# Substitutions in a minibinder against a Pseudomonas DUF2158 protein

The target is a DUF2158 domain-containing protein from Pseudomonas, or possibly one domain of it. Its binding site combines an aromatic-rich strand surface with neighbouring loops and a little helix.

Target sequence: MSNFEKGDLVVLNSGGPVMTVRDVDNDTSDGYSVQVTCDWFDKADQHHTATFNAEMIEKGGSRLRGSTL

Starting minibinder, 79 residues: GPEPELSEAQLGDLRAMFLNGQHEAIFPFIRSLADSEEEAERFKRQLYREVERREGPEARRRLVAAMARVEERRRRRAQ

A model of the two together, with the target as the first chain:
């Protein structure tokens, strides 16, 4: 699950807000992990952006209501 | 009912953001998990305690300083 593309919906492995991939930097020649820049909105509708190592995120488009769904 | 706390996994990701130097992601992510500013502050203190437990008091001081700098920058951009 390490292939991300602009427009993908992702979340951190620990959960949290659904984010949208803005950009993916696949250049790992310097020993860096693949870098994924994401956008999201918090509960107060404020926009945020941050860059994460690809191994910190996973594809996912919506949160489910726990395991009882 | 009991007030929610950050999970071990959430603390792990936030601590990773700190250690990777992604300090500007930390509070926005905490705020995204919180239902209020009060809860966000409580989550932030939980992270500080976890960093101190795992990485020592010097690491906590560095995190506190980093968060203060990021918060000041965010405040200036909002004005």
């Amino acid at each position: 699950m390490s292939n991300f593309e602009k427009g993908d919906l992702v979340v951190l492995n620990s959960g949290g807000p659904v984010m949208t991939v803005r950009d993916v930097d696949n250049d790992t020649s310097d020993g860096y992990s693949v870098q994924v820049t994401c956008d999201w909105f918090d509960k107060a509708d404020q926009h945020h952006t941050a860059t994460f190592n690809a191994e910190m995120i996973e594809k996912g488009g919506s949160r489910l209501r726990g395991s009882t769904l | 009912g009991p007030e929610p706390e950050l999970s071990e996994a959430q603390l792990g990701d936030l601590r990773a953001m700190f250690l990777n130097g992604q300090h500007e992601a930390i509070f926005p992510f905490i705020r995204s998990l919180a239902d209020s500013e009060e809860e966000a502050e409580r989550f932030k203190r939980q992270l500080y305690r976890e960093v101190e437990r795992r990485e020592g008091p010097e690491a906590r001081r560095r995190l506190v300083a980093a968060m203060a700098r990021v918060e000041e920058r965010r405040r200036r951009r909002a004005q």

The target's strands supply L12, W40, D42 and H48 through N53, its loops supply N13, S14, G16, P17 and K43, and a helix supplies M56. Every structure and effect on binding here comes from computation, and none from experiment. Each mutant is made from, and compared with, the best design so far, called the template.

## 1. A9T and D13E

In binder helix 1, A9 and D13 rest against target S14, and D13 hydrogen-bonds to its side chain and backbone. Will A9T with D13E let the binder engage the target more strongly?

No, far less strongly in the prediction, which finds no reliable pose. The longer glutamate may misplace the hydrogen bonds, or branched threonine may crowd the loop.

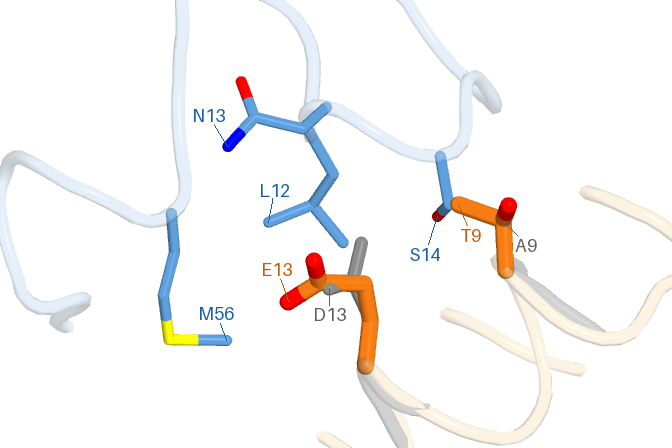
D13E and A9T laid onto the template's pose, with old side chains gray, new ones orange and target L12, N13, S14 and M56 blue. Each close-up shows one of several predicted models, with close polar atoms joined by dashes; only those that persist from model to model count as bonds in the text.

## 2. A9Y and L33Y

Binder A9 meets target S14, while L33 in helix 2 grazes target G16 and K43. Should A9Y with L33Y be avoided?

Yes, predicted binding drops steeply, and the binder's placement becomes uncertain. One or both aromatic rings may be too bulky beside the target's loops.

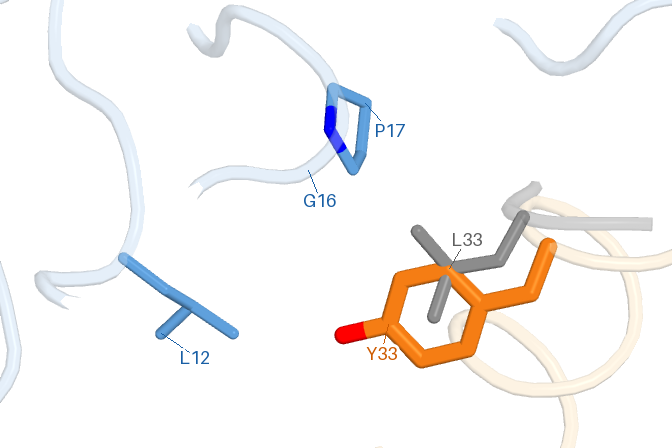
L33Y near target L12, G16 and P17.

## 3. A16K and S32R

Binder A16 in helix 1 brushes target M56; S32 in helix 2 contacts target P17 and hydrogen-bonds to W40. How would binding shift with A16K and S32R?

It would likely weaken greatly. No credible complex emerges. Arginine may overfill the serine's space, though the lysine could also be responsible.

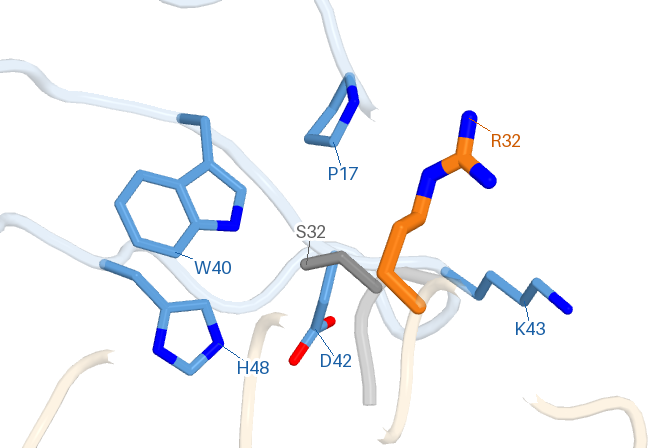
S32R among target P17, W40, D42, K43 and H48.

## 4. P28S and F29L

In binder helix 2, P28 lies against target W40 and H48, and F29 against target L12 and P17. How would you characterise the impact of P28S with F29L on the bound state?

The modelled bound state is greatly stabilised, and this mutant becomes the template. S28 keeps proline's contacts and adds a hydrogen bond to target H48. L29 keeps phenylalanine's partners, although binder S32 loses target P17. The new hydroxyl, a freer backbone or a better-fitting hydrophobe could each contribute.

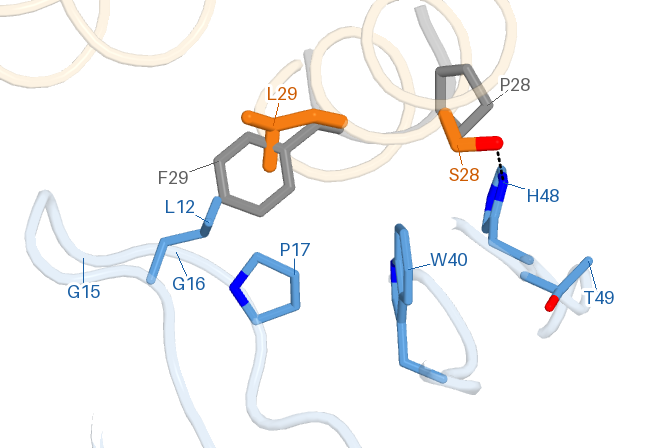
F29L and P28S with target L12, P17, W40 and H48.

## 5. Q10H and A34Y

Binder Q10 in helix 1 only skims target S14, as loop residue A34 does target K43. Will Q10H with A34Y tighten the binder's hold?

No, the expected hold is much weaker. H10 contacts target S14 and hydrogen-bonds to the backbone of S14 and G15, while Y34 stays peripheral. Binder S32 regains target P17, but L29 loses it and D13 loses its backbone hydrogen bond. These losses may outweigh the gains.

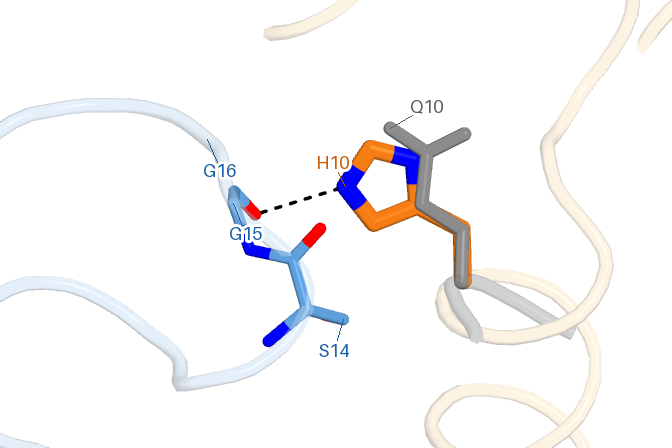
Q10H beside target S14, G15 and G16.

## 6. R31K

Binder R31, in helix 2, scarcely reaches target D42 and H48. Should R31K be avoided?

Not necessarily; it is predicted to be neutral, and the template stays. Lysine settles against target H48 and preserves the positive charge, so the exchange may be too conservative to matter.

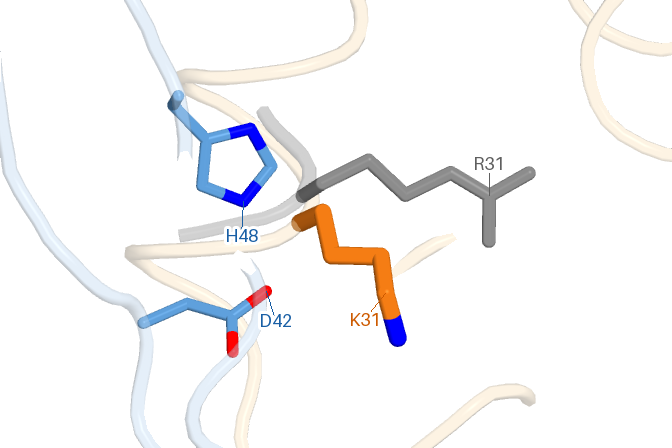
R31K beside target D42 and H48.

## 7. Q10H and S32A

Binder Q10 grazes target S14, and S32 hydrogen-bonds to target W40. How would binding shift if the binder took on Q10H and S32A?

It would probably weaken sharply, with no dependable pose. Alanine lacks the hydroxyl that can pair with tryptophan's ring NH, a plausible cause, though Q10H cannot be cleared.

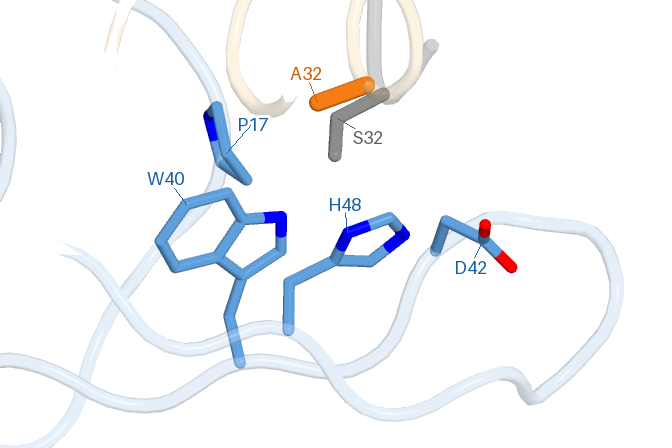
S32A with target P17, W40, D42 and H48.

## 8. Q10H and R31T

Binder Q10 lightly touches target S14, and R31 target D42 and H48. What do Q10H and R31T do to the bound state?

The computed bound state is about as stable, so neither is kept. H10 contacts target S14 and G15 and hydrogen-bonds to their backbone, T31 meets target H48, and L29 loses target P17. Unless R31T masks a cost, Q10H is tolerated, which casts suspicion on its earlier partners, A34Y and S32A.

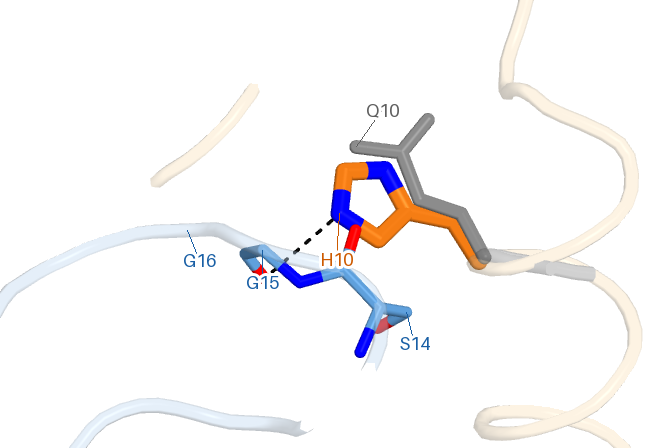
Q10H with the target loop residues S14, G15 and G16.

## 9. A9Q and Q22T

Binder A9 sits against target S14, and loop residue Q22 hydrogen-bonds to the backbone of target T51. Will A9Q with Q22T let the binder engage more strongly?

No, less strongly, by prediction. Q9 keeps its contact and bonds to the backbone of target N13, and binder Q10 and S32 gain packing. T22, however, loses the bond to target T51, perhaps because threonine cannot reach, and that may cost more than the rest provides.

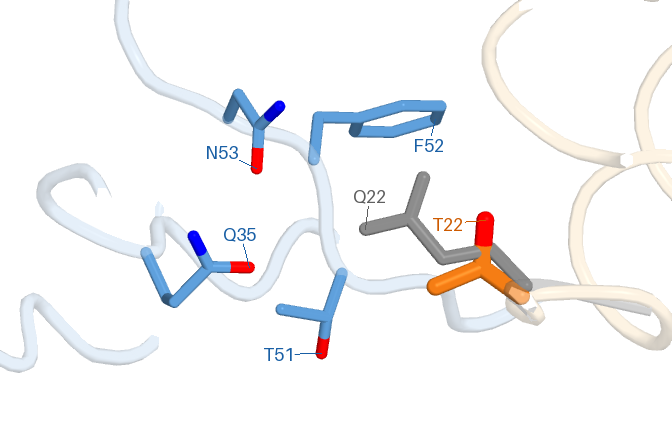
Q22T near target Q35, T51, F52 and N53.

## 10. D13R and S28T

Binder D13 hydrogen-bonds to target S14 and touches M56; binder S28 lies on target W40 and hydrogen-bonds to H48. Should D13R with S28T be avoided?

Yes, modelled binding falls heavily, and no pose is trustworthy. Arginine replaces a short hydrogen-bond acceptor with a long donor, probably a poor match for the serine. Threonine's extra methyl may also interfere.

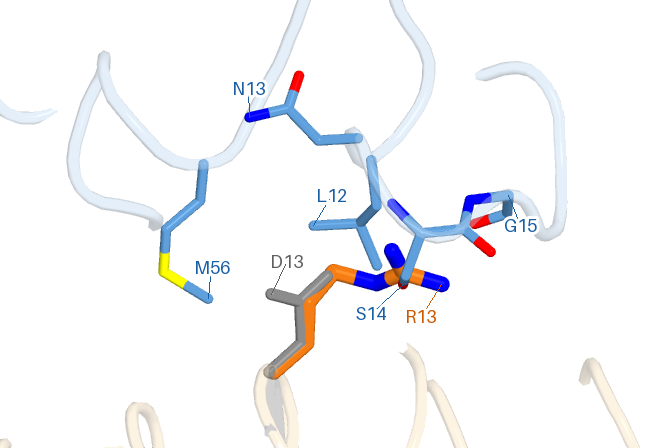
D13R laid onto the template's pose, with target L12, N13, S14, G15 and M56.

## 11. D13L

Binder D13 bonds to both the hydroxyl and backbone of target S14. How would binding shift with D13L alone?

It would likely weaken greatly, leaving no convincing pose. Leucine has roughly aspartate's shape but a nonpolar side chain, which suggests that this position depends on polar bonding.

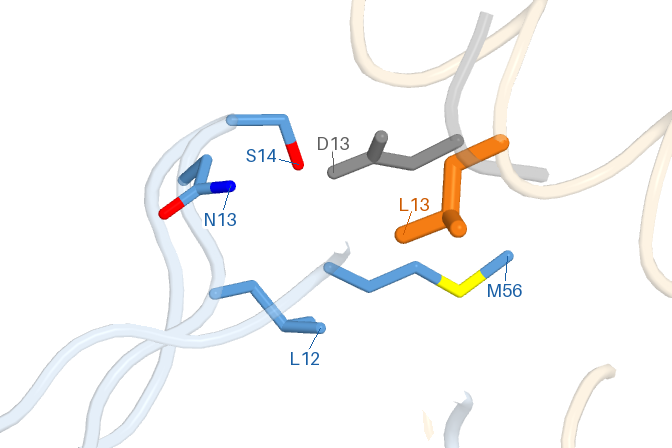
D13L with target L12, N13, S14 and M56.

## 12. R31T and S32T

Binder R31 skims target D42 and H48, while S32 hydrogen-bonds to target W40. How would you characterise the impact of R31T with S32T?

The predicted bound state is stabilised, and both substitutions enter the template. T31 rests on target H48. T32 keeps the hydrogen bond, nestles against target P17, W40 and D42, and bonds through its backbone to K43. Binder D13 loses its backbone bond, and M17 in helix 1 loses target L12. Threonine at 32 plausibly fills space while preserving the hydroxyl, though neither substitution is tested alone.

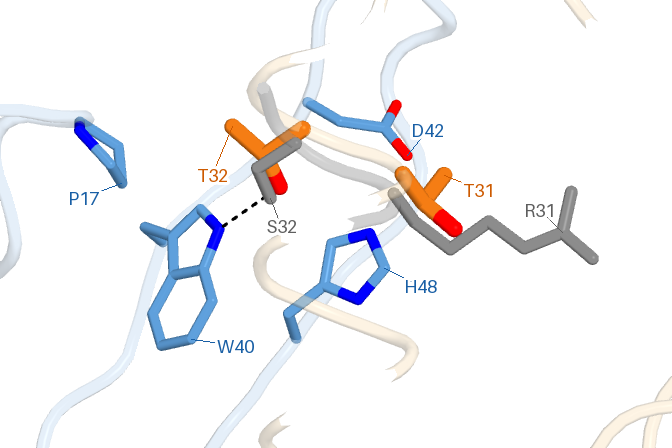
S32T and R31T with target P17, W40, D42 and H48.

## 13. A9K and S28A

Binder A9 contacts target S14; S28 contacts target W40 and hydrogen-bonds to H48. Will A9K with S28A strengthen engagement?

No, it is expected to weaken. Both positions keep their packing, but the bonds from binder 28 to target H48 and from T32 to target K43 disappear. Binder D13 and M17 recover contacts. The missing hydroxyl is a reasonable explanation, although lysine may share the blame.

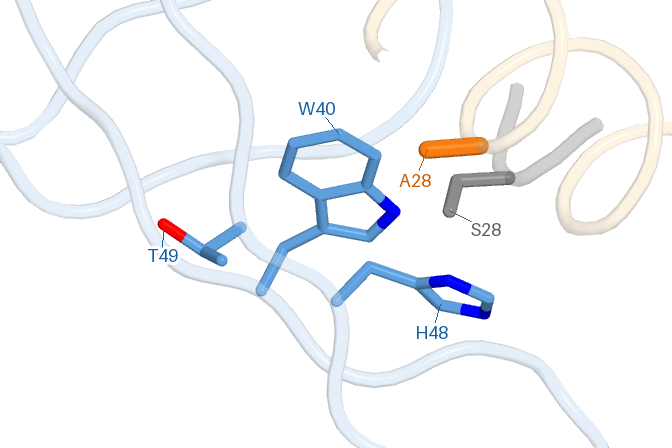
S28A beside target W40, H48 and T49.

## 14. Q22Y and A34Q

Binder Q22 bonds to the backbone of target T51, and the backbone of A34 now bonds to target K43. Should Q22Y with A34Q be avoided?

Yes, computed binding drops. Y22 spreads across target T51, F52, N53 and M56, trading its backbone bond for one to N53. Q34 keeps its bond and binder D13 and M17 regain contacts, but D13 leaves target M56, and T32 loses packing with target W40 and its bond to K43. Broader coverage apparently fails to repay these losses.

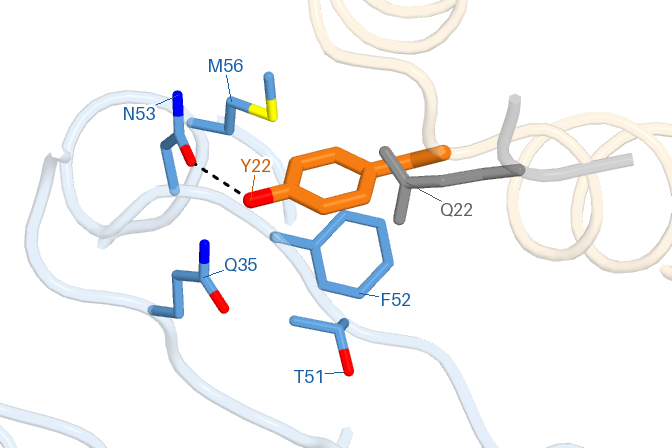
Q22Y with target Q35, T51, F52, N53 and M56.

## 15. Q10N and T31R

Binder Q10 brushes target S14, and T31 leans on target H48. How would binding shift with Q10N and T31R?

It would likely weaken. N10 hydrogen-bonds to target S14, and binder D13 and M17 regain contacts. However, R31 hardly reaches target H48, L29 leaves target P17, and T32 loses packing with target W40. Helix 2 may therefore sit less snugly.

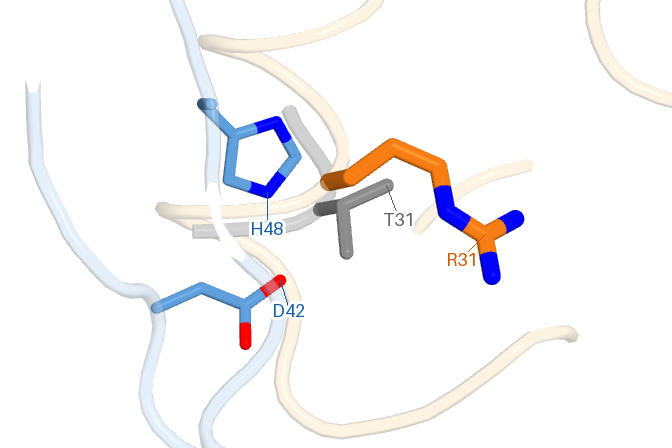
T31R near target D42 and H48.

## 16. A25H and S28N

In binder helix 2, A25 grazes target A50, while S28 lies on target W40 and bonds to H48. What is the impact of A25H with S28N on the bound state?

The modelled state is severely destabilised, with no reliable placement. Both side chains grow, and either may hold the helix off the target's strands.

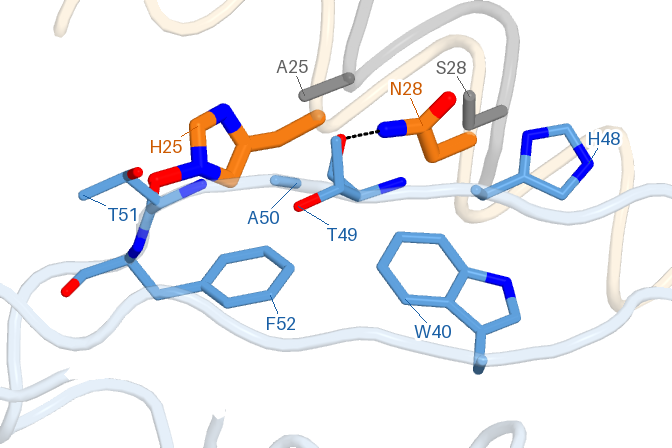
S28N and A25H with target W40 and H48 through F52.

## 17. A34E

Binder A34 hydrogen-bonds through its backbone to target K43. Will A34E let the binder engage more strongly?

No, less strongly in the prediction. The backbone bond persists and binder M17 regains target L12, but glutamate forms no salt bridge with the lysine. The contacts do not explain the decline.

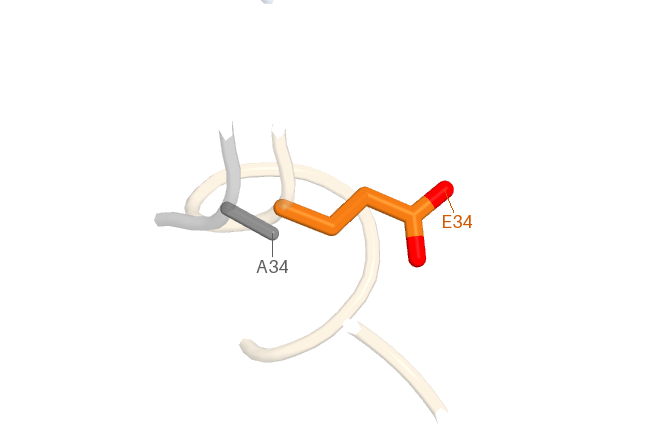
A34E, with no target residue close enough to be drawn.

## 18. Q22N

Binder Q22 hydrogen-bonds to the backbone of target T51. Should Q22N be avoided?

No, it boosts predicted binding and joins the template. N22 keeps the bond, while binder D13 regains packing and its backbone bond with target S14, and M17 regains target L12. The shorter amide may make the same bond with less flexibility to lose. The recovered contacts also appear in poorer mutants, so they are unlikely to be the whole explanation.

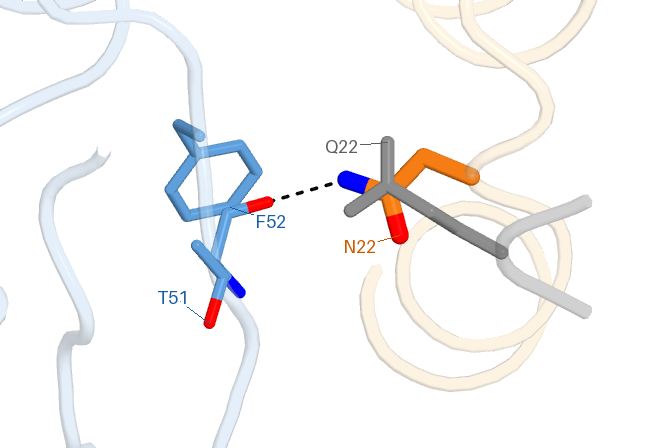
Q22N beside target T51 and F52.

## 19. N20D and D35L

Binder N20 in helix 1 skims target N53 and M56, and loop residue D35 forms a salt bridge with target K43. How would binding shift with N20D and D35L?

It would probably not shift, and the template stands. D20 remains marginal, while L35 lies against target K43. Nonpolar contact with lysine's hydrocarbon stem may replace the salt bridge, or the substitutions may offset each other.

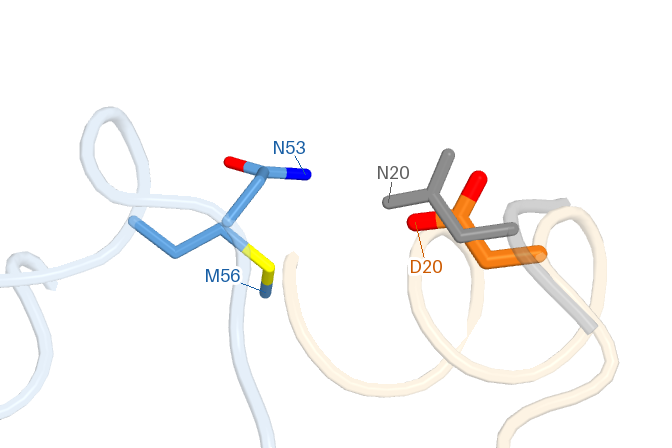
N20D near target N53 and M56.

## What the target wants

The best design is mutant 18, which carries Q22N, P28S, F29L, R31T and S32T. It has a confidently modelled interface and is predicted to bind far better than the start.

Final sequence: GPEPELSEAQLGDLRAMFLNGNHEAIFSLITTLADSEEEAERFKRQLYREVERREGPEARRRLVAAMARVEERRRRRAQ

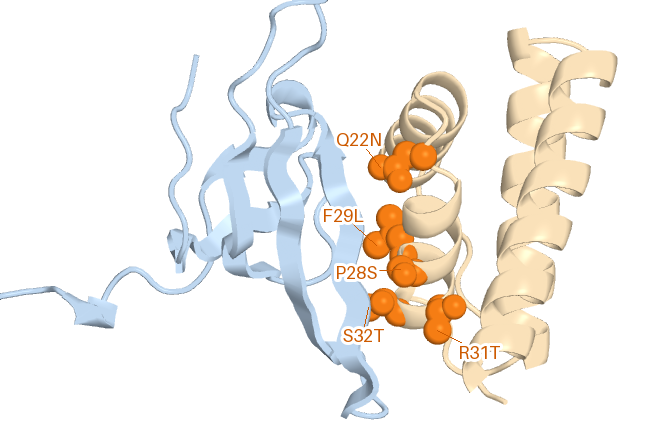
The final complex, with the target pale blue, the binder pale orange and side chains that differ from the start as orange spheres.

The predictions favor compact polar side chains at the binder's hydrogen-bonding positions: D13 for target S14, N22 for the backbone of target T51, S28 for target H48, and T32 for target W40. They also favor T31 against target H48. The preferred design gets its nonpolar packing from M17 on target L12, F52 and M56, L29 on target L12 and P17, and small alanines at 9 and 25 on target S14 and F52, although M17 is never varied. The salt bridge from binder D35 to target K43 appears replaceable.

The predictions disfavor leucine at binder position 13 and glutamate at 34. Less certainly, since the evidence comes from pairs, they disfavor other replacements at those positions, larger residues at 9, 25 and 33, threonine or tyrosine at 22, anything tried in place of S28, and losing the hydroxyl at 32. Extra contacts often bring no predicted gain, whereas each improvement keeps the hydrogen bonds of the substituted positions and changes side-chain size or shape around them.